Mutating a nanobody against a thioredoxin

The target is a thiol-disulfide isomerase/thioredoxin from the Terrabacteria group: MNTQPSDRHRLPVHGEMPSFTRATGWLNSLPLTAEGLRGKVVLVNFWTYTCINWMRQLPYLRAWAARYTNQGLVVVGVHTPEFGFEADLDNVVRAVRELKVEYPVAIDSDYATWSAFGNHYWPALYFGDADGLIRQRHFGEGKYEVSEQVIQYLLTEGGSTEVKSSGVV

The starting nanobody, numbered sequentially along its chain, is: EVQLVESGGGLVQPGGSLRLSCAASGYDISENPVGWYRQAPGKGREFVAAIIFNGMTFYADSVKGRFTISRDNSKNTVYLQMNSLRAEDTAVYYCAAKGGSGRPSEYWGQGTQVTVSS

The two are predicted to dock like this:
């Protein structure tokens, strides 16, 4: 018998998570493939380095990457420019270094990944389960306790036995 | 309501200097990016320089080493110091603020004319 969370705790499915094959470059990682991400919970963060709302979110992204990577979380920052100068790769590389973004970053200067996700906001979070399905979306800063609970739920659903009920939030 | 007022433009000889100002209201420059762009007659707008929330600065290659962007958060004002001016720098200079929508969206000031000629 397959035991699953009750229906009142189950997160809906919002569709398949797009791959990152359209990314034009990668920082802090080799290119991440759908096959390589199979079995992982994937937190996708659309961002641009000029966005203060994202900067306020960054400490939580950093803490979640640190706490949950060994339990199967992958954080992927998708850098999609808002102003034209943000598309310059040298500027992105400099910002990633100076803001100490250490998780994988996919370069999305042509909006291909943004468009594939149907995204409209900076910052934005998309929560992919171990089967590559989007289970939650969050737009803007804030609601960090809820977002961490989603991470913990998806890690548990994916078979991790090490997920702790308390979080960094 | 975002309002941007550029000033400090004028006529200057090659090799000269000007300092442009962008006074912002309805837009907190300490938290939000401000850019300078320019438009020469018959051409599209071209990026010049930007400053972001943590004070990092960015420049177009054509102005690096000659132009310096800075700000005074207490006056909510961004500056562009332009040194070693060349005829090619002749343009209307605009400061720009982000418009807050999902696509690239910028508010622009009315611009200030910079003319470099002998």
């Amino acid at each position: 018998m397959n035991t699953q969370p009750s229906d009142r705790h189950r997160l809906p499915v919002h569709g398949e998570m797009p791959s990152f094959t359209r990314a034009t470059g990668w920082l802090n990682s080799l290119p991440l493939t759908a096959e390589g991400l199979r079995g992982k919970v994937v937190l996708v963060n659309f961002w641009t380095y000029t966005c203060i709302n994202w900067m306020r979110q960054l400490p939580y992204l950093r803490a979640w990457a640190a706490r949950y990577t060994n339990q199967g979380l992958v954080v992927v920052g998708v850098h999609t420019p808002e102003f034209g100068f943000e598309a310059d790769l040298d500027n992105v590389v400099r910002a990633v270094r100076e803001l100490k973004v250490e998780y994988p970053v996919a370069i999305d200067s042509d909006y291909a990944t943004w468009s594939a996700f149907g995204n409209h906001y900076w910052p934005a979070l998309y929560f992919g389960d171990a089967d590559g399905l989007i289970r939650q979306r969050h737009f803007g800063e804030g609601k960090y306790e809820v977002s961490e609970q989603v991470i913990q739920y998806l890690l548990t659903e994916g078979g991790s036995t090490e997920v702790k009920s308390s979080g960094v939030v | 309501e975002v309002q941007l007022v550029e000033s400090g433009g004028g006529l200057v000889q090659p090799g000269g200097s000007l300092r442009l100002s962008c006074a912002a209201s309805g837009y907190d420059i300490s938290e939000n990016p401000v850019g300078w762009y320019r438009q020469a007659p018959g051409k599209g707008r071209e990026f010049v320089a930007a400053i972001i929330f943590n004070g990092m600065t960015f420049y177009a290659d054509s102005v690096k080493g000659r132009f310096t962007i800075s700000r005074d958060n207490s006056k909510n004002t961004v500056y562009l110091q332009m040194n070693s001016l060349r005829a090619e720098d002749t343009a209307v200079y605009y400061c720009a603020a982000k418009g807050g929508s999902g696509r690239p969206s910028e508010y622009w000031g009315q611009g200030t004319q910079v003319t470099v000629s002998s």

All structures and changes in binding here are computational predictions, unconfirmed by measurement.

1. Q: What happens when the binder's CDR2 takes I to N at position 52? A: Predicted binding is about the same. The asparagine keeps isoleucine's contact with target T50 and adds a hydrogen bond to the backbone of target Y49, perhaps just offsetting the lost hydrophobic surface. The starting sequence remains the working design.

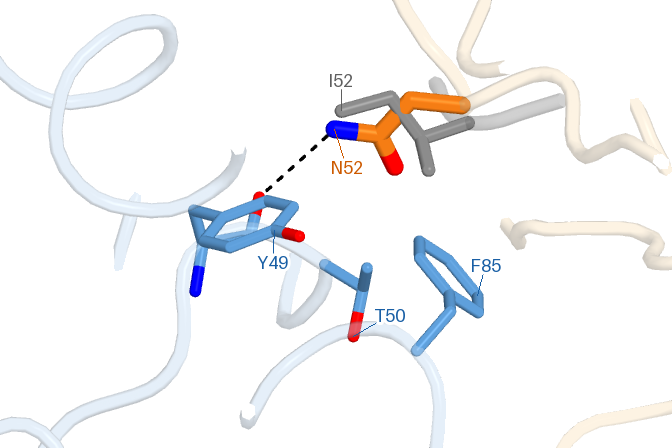
I to N at position 52 near target Y49, T50 and F85, with the old side chain gray, the new one orange and target residues blue. Dashes in these pictures mark polar contacts in a single prediction; some don't hold up in repeat predictions, and the text doesn't count them.

2. Q: What about F to Y at position 53 in CDR2, with P to N at position 104 in CDR3? A: The score is essentially level, so neither is kept. Tyrosine preserves the packing against target T50, C51, I52 and M55 and hydrogen-bonds to the target's Y49 backbone. Asparagine gives up proline's contacts with target E82 and Y111, so the effects may cancel.

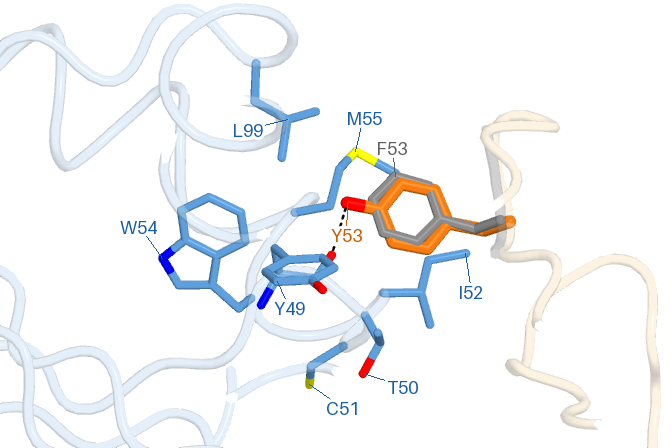
F to Y at position 53, with target Y49, T50, I52 and M55.

3. Q: How does the binder fare with F to L at position 58 in CDR2 and A to P at position 97 in CDR3? A: The result is a large predicted loss, with no reliable pose. Binder F58 lies against target Y49, F85 and N91, while A97 only grazes target F83. Leucine may cover less surface, or proline may distort the loop's base. Both are discarded.

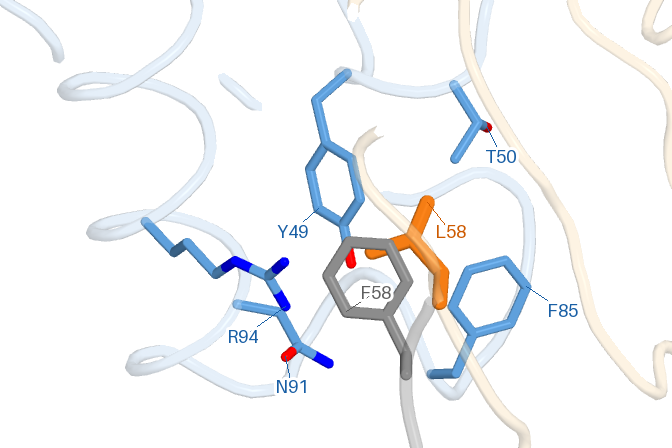
F to L at position 58, with target Y49, F85, N91 and R94.

4. Q: What comes of P to N at position 104 with E to W at position 106, both in CDR3? A: The modelled interface improves, and this mutant becomes the working design. Binder N104 forms a backbone-to-backbone hydrogen bond with target E82, using an NH that proline lacks. Tryptophan covers target F83 and F85, where glutamate reached only F83, and plausibly suits these rings better than a charge does. Binder F53 also gains target L99.

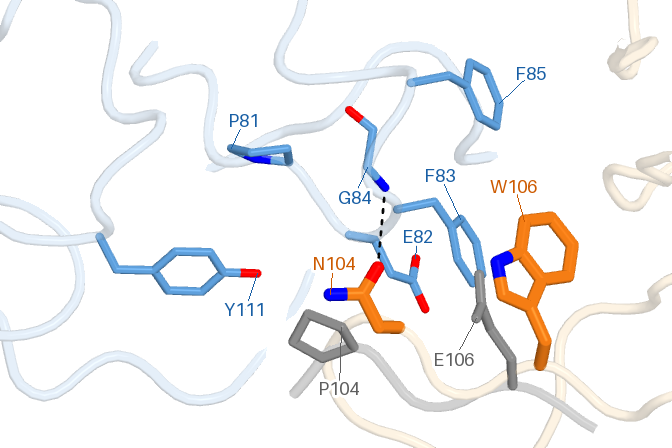
P to N at position 104 and E to W at position 106, with target E82, F83 and F85.

5. Q: Now try F to S at position 53 and W to N at position 106. What follows? A: Predicted binding is much weaker. Serine merely brushes target I52 and M55, where the ring touched five residues, and asparagine holds target F83 but loses F85. A new hydrogen bond from binder K98 to target T50 apparently cannot replace that packing. Both rings stay.

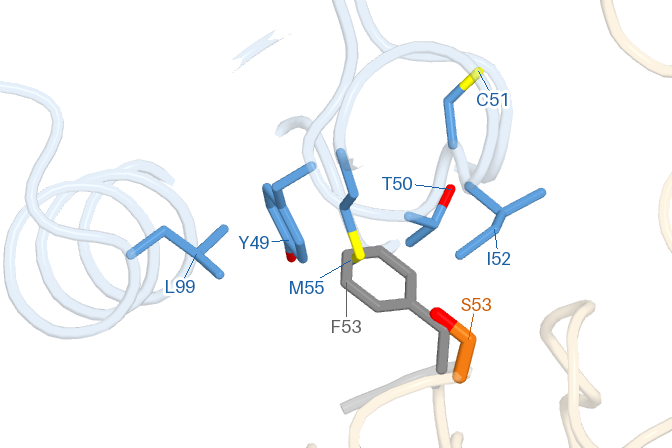
F to S at position 53, with target T50, I52, M55 and L99.

6. Q: What do N to H at position 104 and S to L at position 105 do in CDR3? A: This mutant is inferior by the score and is dropped. Histidine meets target W122, but the backbone bond to target E82 disappears. Leucine finds no lasting contact, where serine grazed target F83. Binder R103 also leaves target Y111, suggesting a shifted loop.

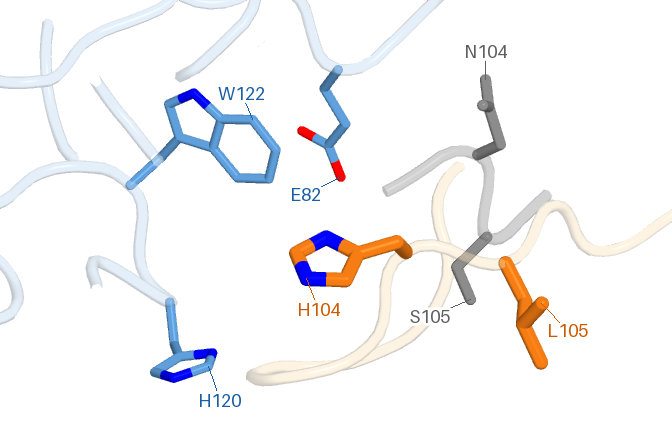
N to H at position 104 and S to L at position 105 near target E82, H120 and W122, with the old binder overlaid on the new pose.

7. Q: And F to W at position 53 with W to E at position 106? A: The modelled interface deteriorates sharply, so the working design stands. Binder W53 keeps most of the packing and hydrogen-bonds to the target's Y49 backbone. Glutamate abandons target F83 and F85, making it the likelier culprit, though the pair cannot be separated.

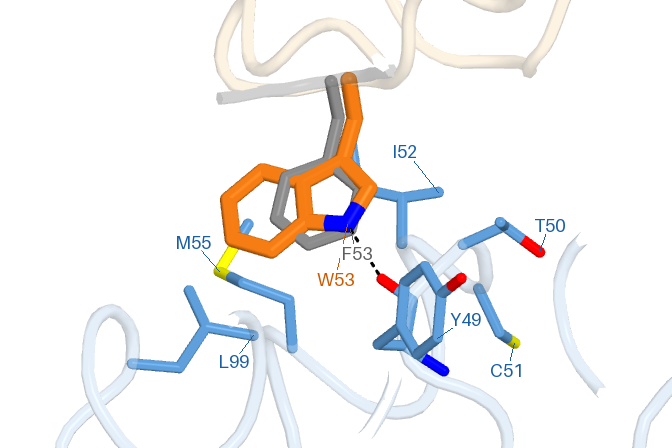
F to W at position 53, with target Y49, T50, M55 and L99.

8. Q: What does I do in place of F at position 53? A: It brings a large predicted loss and is rejected. Isoleucine touches target I52 and M55 but misses T50, C51 and L99. Hydrophobicity alone seems insufficient, probably because it takes a broad ring to span the target's loop and helices here.

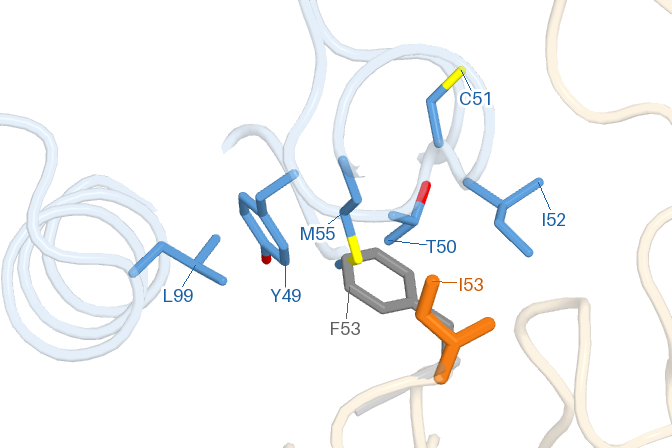
F to I at position 53, with target T50, I52, M55 and L99.

9. Q: How does I to F at position 52 work out alongside W to E at position 106? A: Predicted binding is far weaker, and no dependable pose emerges. A ring may crowd target Y49 and T50, where the binder's isoleucine fits, while glutamate again removes the aromatic partner of target F83 and F85. Neither is retained.

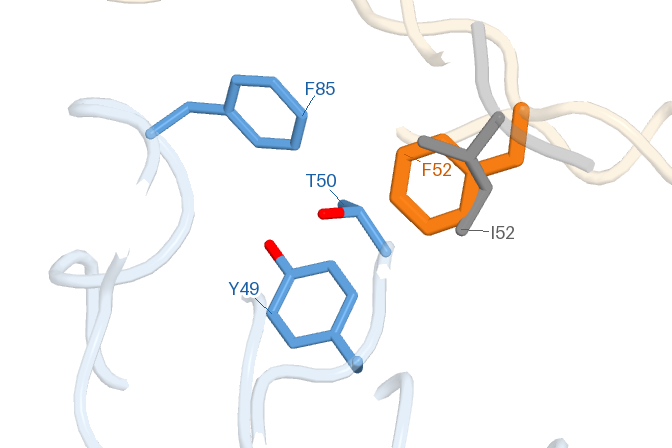
I to F at position 52, with target Y49, T50 and F85.

10. Q: What results from I to V at position 52 with F to Y at position 53? A: A predicted loss, leaving the working design unchanged. The shorter valine keeps target T50 but no longer reaches Y49. Tyrosine makes its hydrogen bond to the target's Y49 backbone and lets go of target L99.

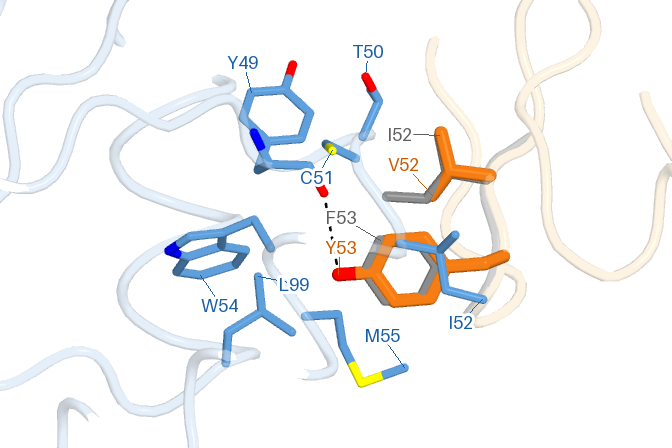
I to V at position 52 and F to Y at position 53, with target Y49, T50, I52 and M55.

11. Q: What is the effect of T to W at position 57 in CDR2? A: The mutant is inferior by the score, so threonine stays. Either residue hydrogen-bonds to target R94 through its own backbone, and the ring adds no contact. The contacts leave this loss unexplained.

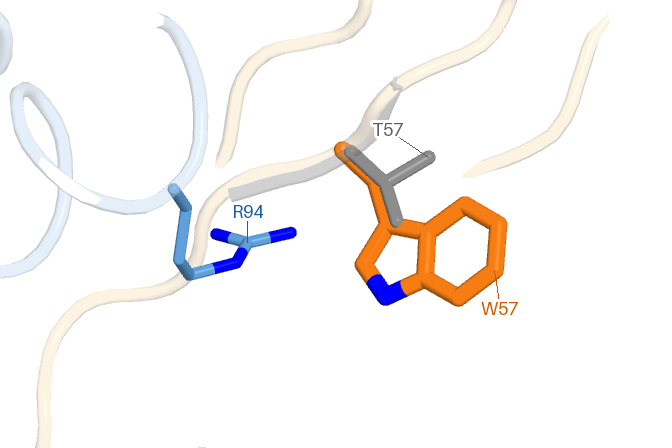
T to W at position 57, with target R94.

12. Q: What about N to L at position 54 and T to Y at position 57, both in CDR2? A: The predicted loss is severe, the pose is uncertain, and both are set aside. Binder N54 hardly reaches target L99, and T57 binds target R94 through its backbone. Both may matter mainly for the loop's shape, though that is conjecture.

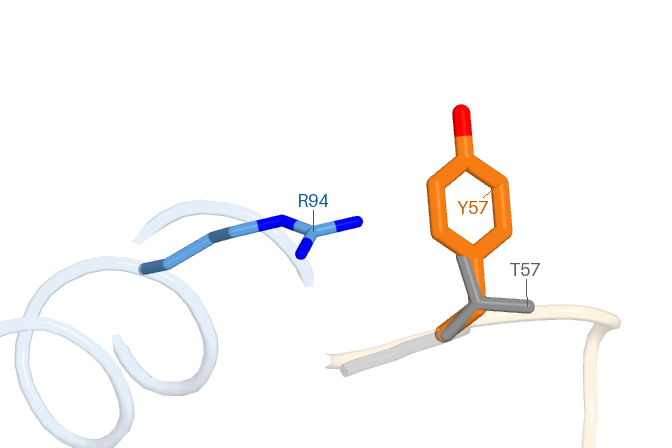
T to Y at position 57, with target R94.

13. Q: How does the binder respond to M to A at position 56 in CDR2? A: Predicted binding is much weaker, with no trustworthy pose. Methionine lies along a target helix, against R94, A95 and E98, and alanine is presumably too short to cover that surface. Methionine stays.

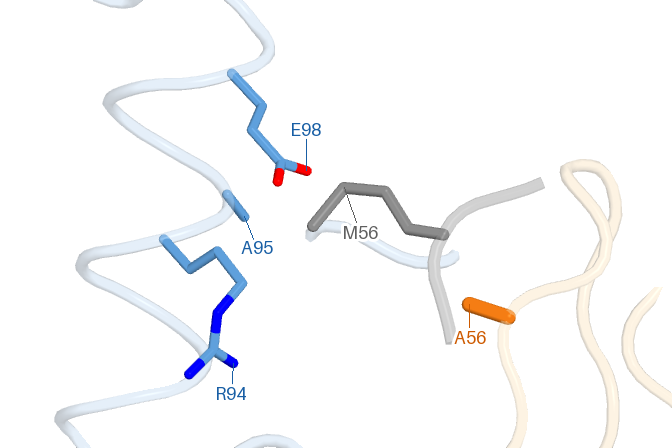
M to A at position 56, with target R94, A95 and E98.

14. Q: What does F to Y at position 53 do alone? A: It gives a predicted gain and joins the working design. The ring still rests on target T50, I52 and M55, and its hydroxyl can account for the hydrogen bond to the target's Y49 backbone. That seems to outweigh losing target C51 and L99. Mutant 10 differs only by its valine, which therefore explains that loss.

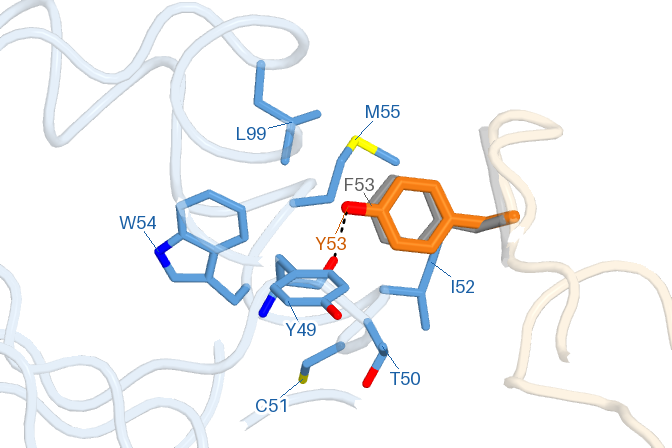
F to Y at position 53, with target Y49, T50, I52 and M55.

15. Q: Next come F to M at position 58 and S to N at position 101 in CDR3. How do they fare? A: The mutant is superior by the score, and both are carried forward. Methionine keeps target Y49, F85 and N91 but loses R94. Its flexibility may let neighbors settle: binder I52 gains target Y49, and binder M56 trades target E98 for Y49 and N91. Position 101 has no steady contact either way, but an indirect role remains possible.

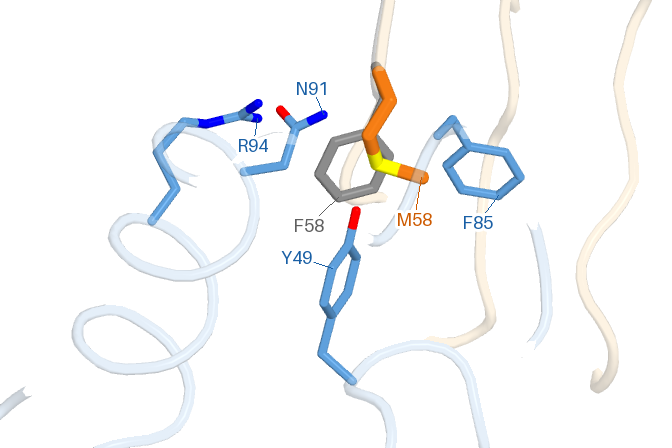
F to M at position 58, with target Y49, F85, N91 and R94.

16. Q: What follows from Y to F at position 53 with W to E at position 106? A: The modelled interface deteriorates greatly, and neither is adopted. Phenylalanine loses the hydrogen bond to target Y49, glutamate touches target F83 but not F85, and binder N104 loses its bond to target E82. This fits the earlier results at both positions.

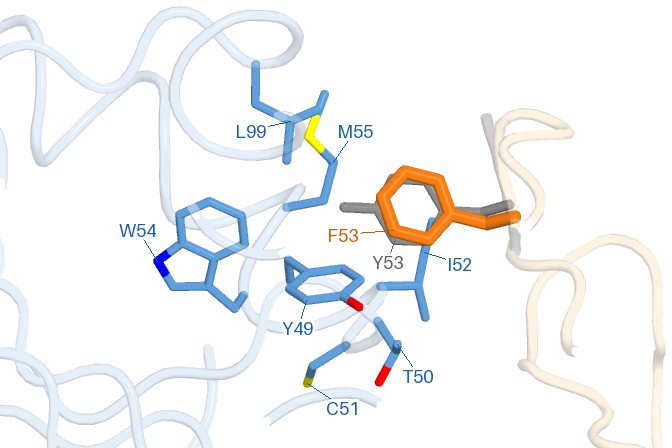
Y to F at position 53, with target Y49, T50, I52 and M55.

17. Q: What happens with E to V at position 31 in CDR1 and G to K at position 102 in CDR3? A: Predicted binding is far weaker, and the mutant is discarded. Valine still touches target I52 but cannot form glutamate's salt bridge with target R56, a likely cost. Lysine, like glycine, only skims target E82 and W122, though it may restrict the loop.

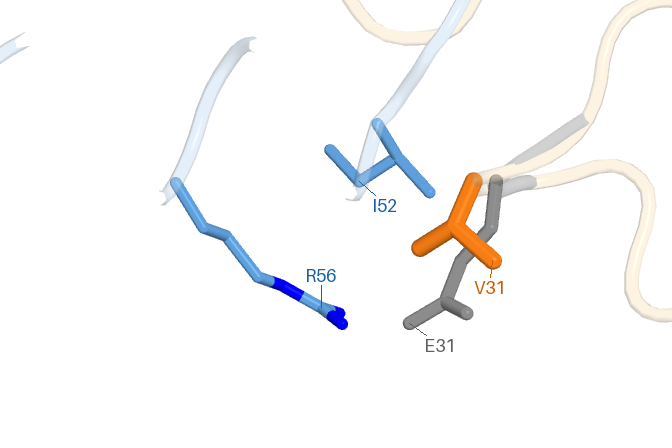
E to V at position 31, with target I52 and R56.

The best design is mutant 15, with a confidently modelled interface and predicted binding far stronger than at the start: EVQLVESGGGLVQPGGSLRLSCAASGYDISENPVGWYRQAPGKGREFVAAIIYNGMTMYADSVKGRFTISRDNSKNTVYLQMNSLRAEDTAVYYCAAKGGNGRNSWYWGQGTQVTVSS

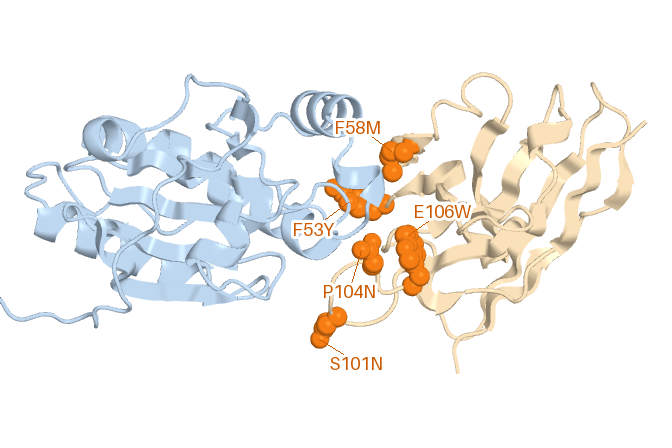
The final complex, with the target pale blue, the binder pale orange and side chains that differ from the start as orange spheres.

What does this target want? The predictions favor covering its exposed nonpolar surface, with hydrogen bonds to its backbone alongside. Binder position 53 does best with tyrosine, whose ring spans target T50, I52 and M55 while bonding to Y49. Tryptophan at binder position 106 covers target F83 and F85, and accompanies N104's backbone bond to target E82. Binder I52, M56 and M58 supply hydrophobic chains around target Y49, with the methionines reaching the helix at N91. Binder F47 and A50 also meet target F85, and salt bridges join binder E31 to target R56 and binder K98 to target E82.

On the binder, the predictions argue against isoleucine at 53, valine at 52, alanine at 56 and bulky rings at 57. With less certainty, because these mutations came in pairs, they also disfavor serine at 53, a polar or acidic residue at 106, and removing the negative charge at 31.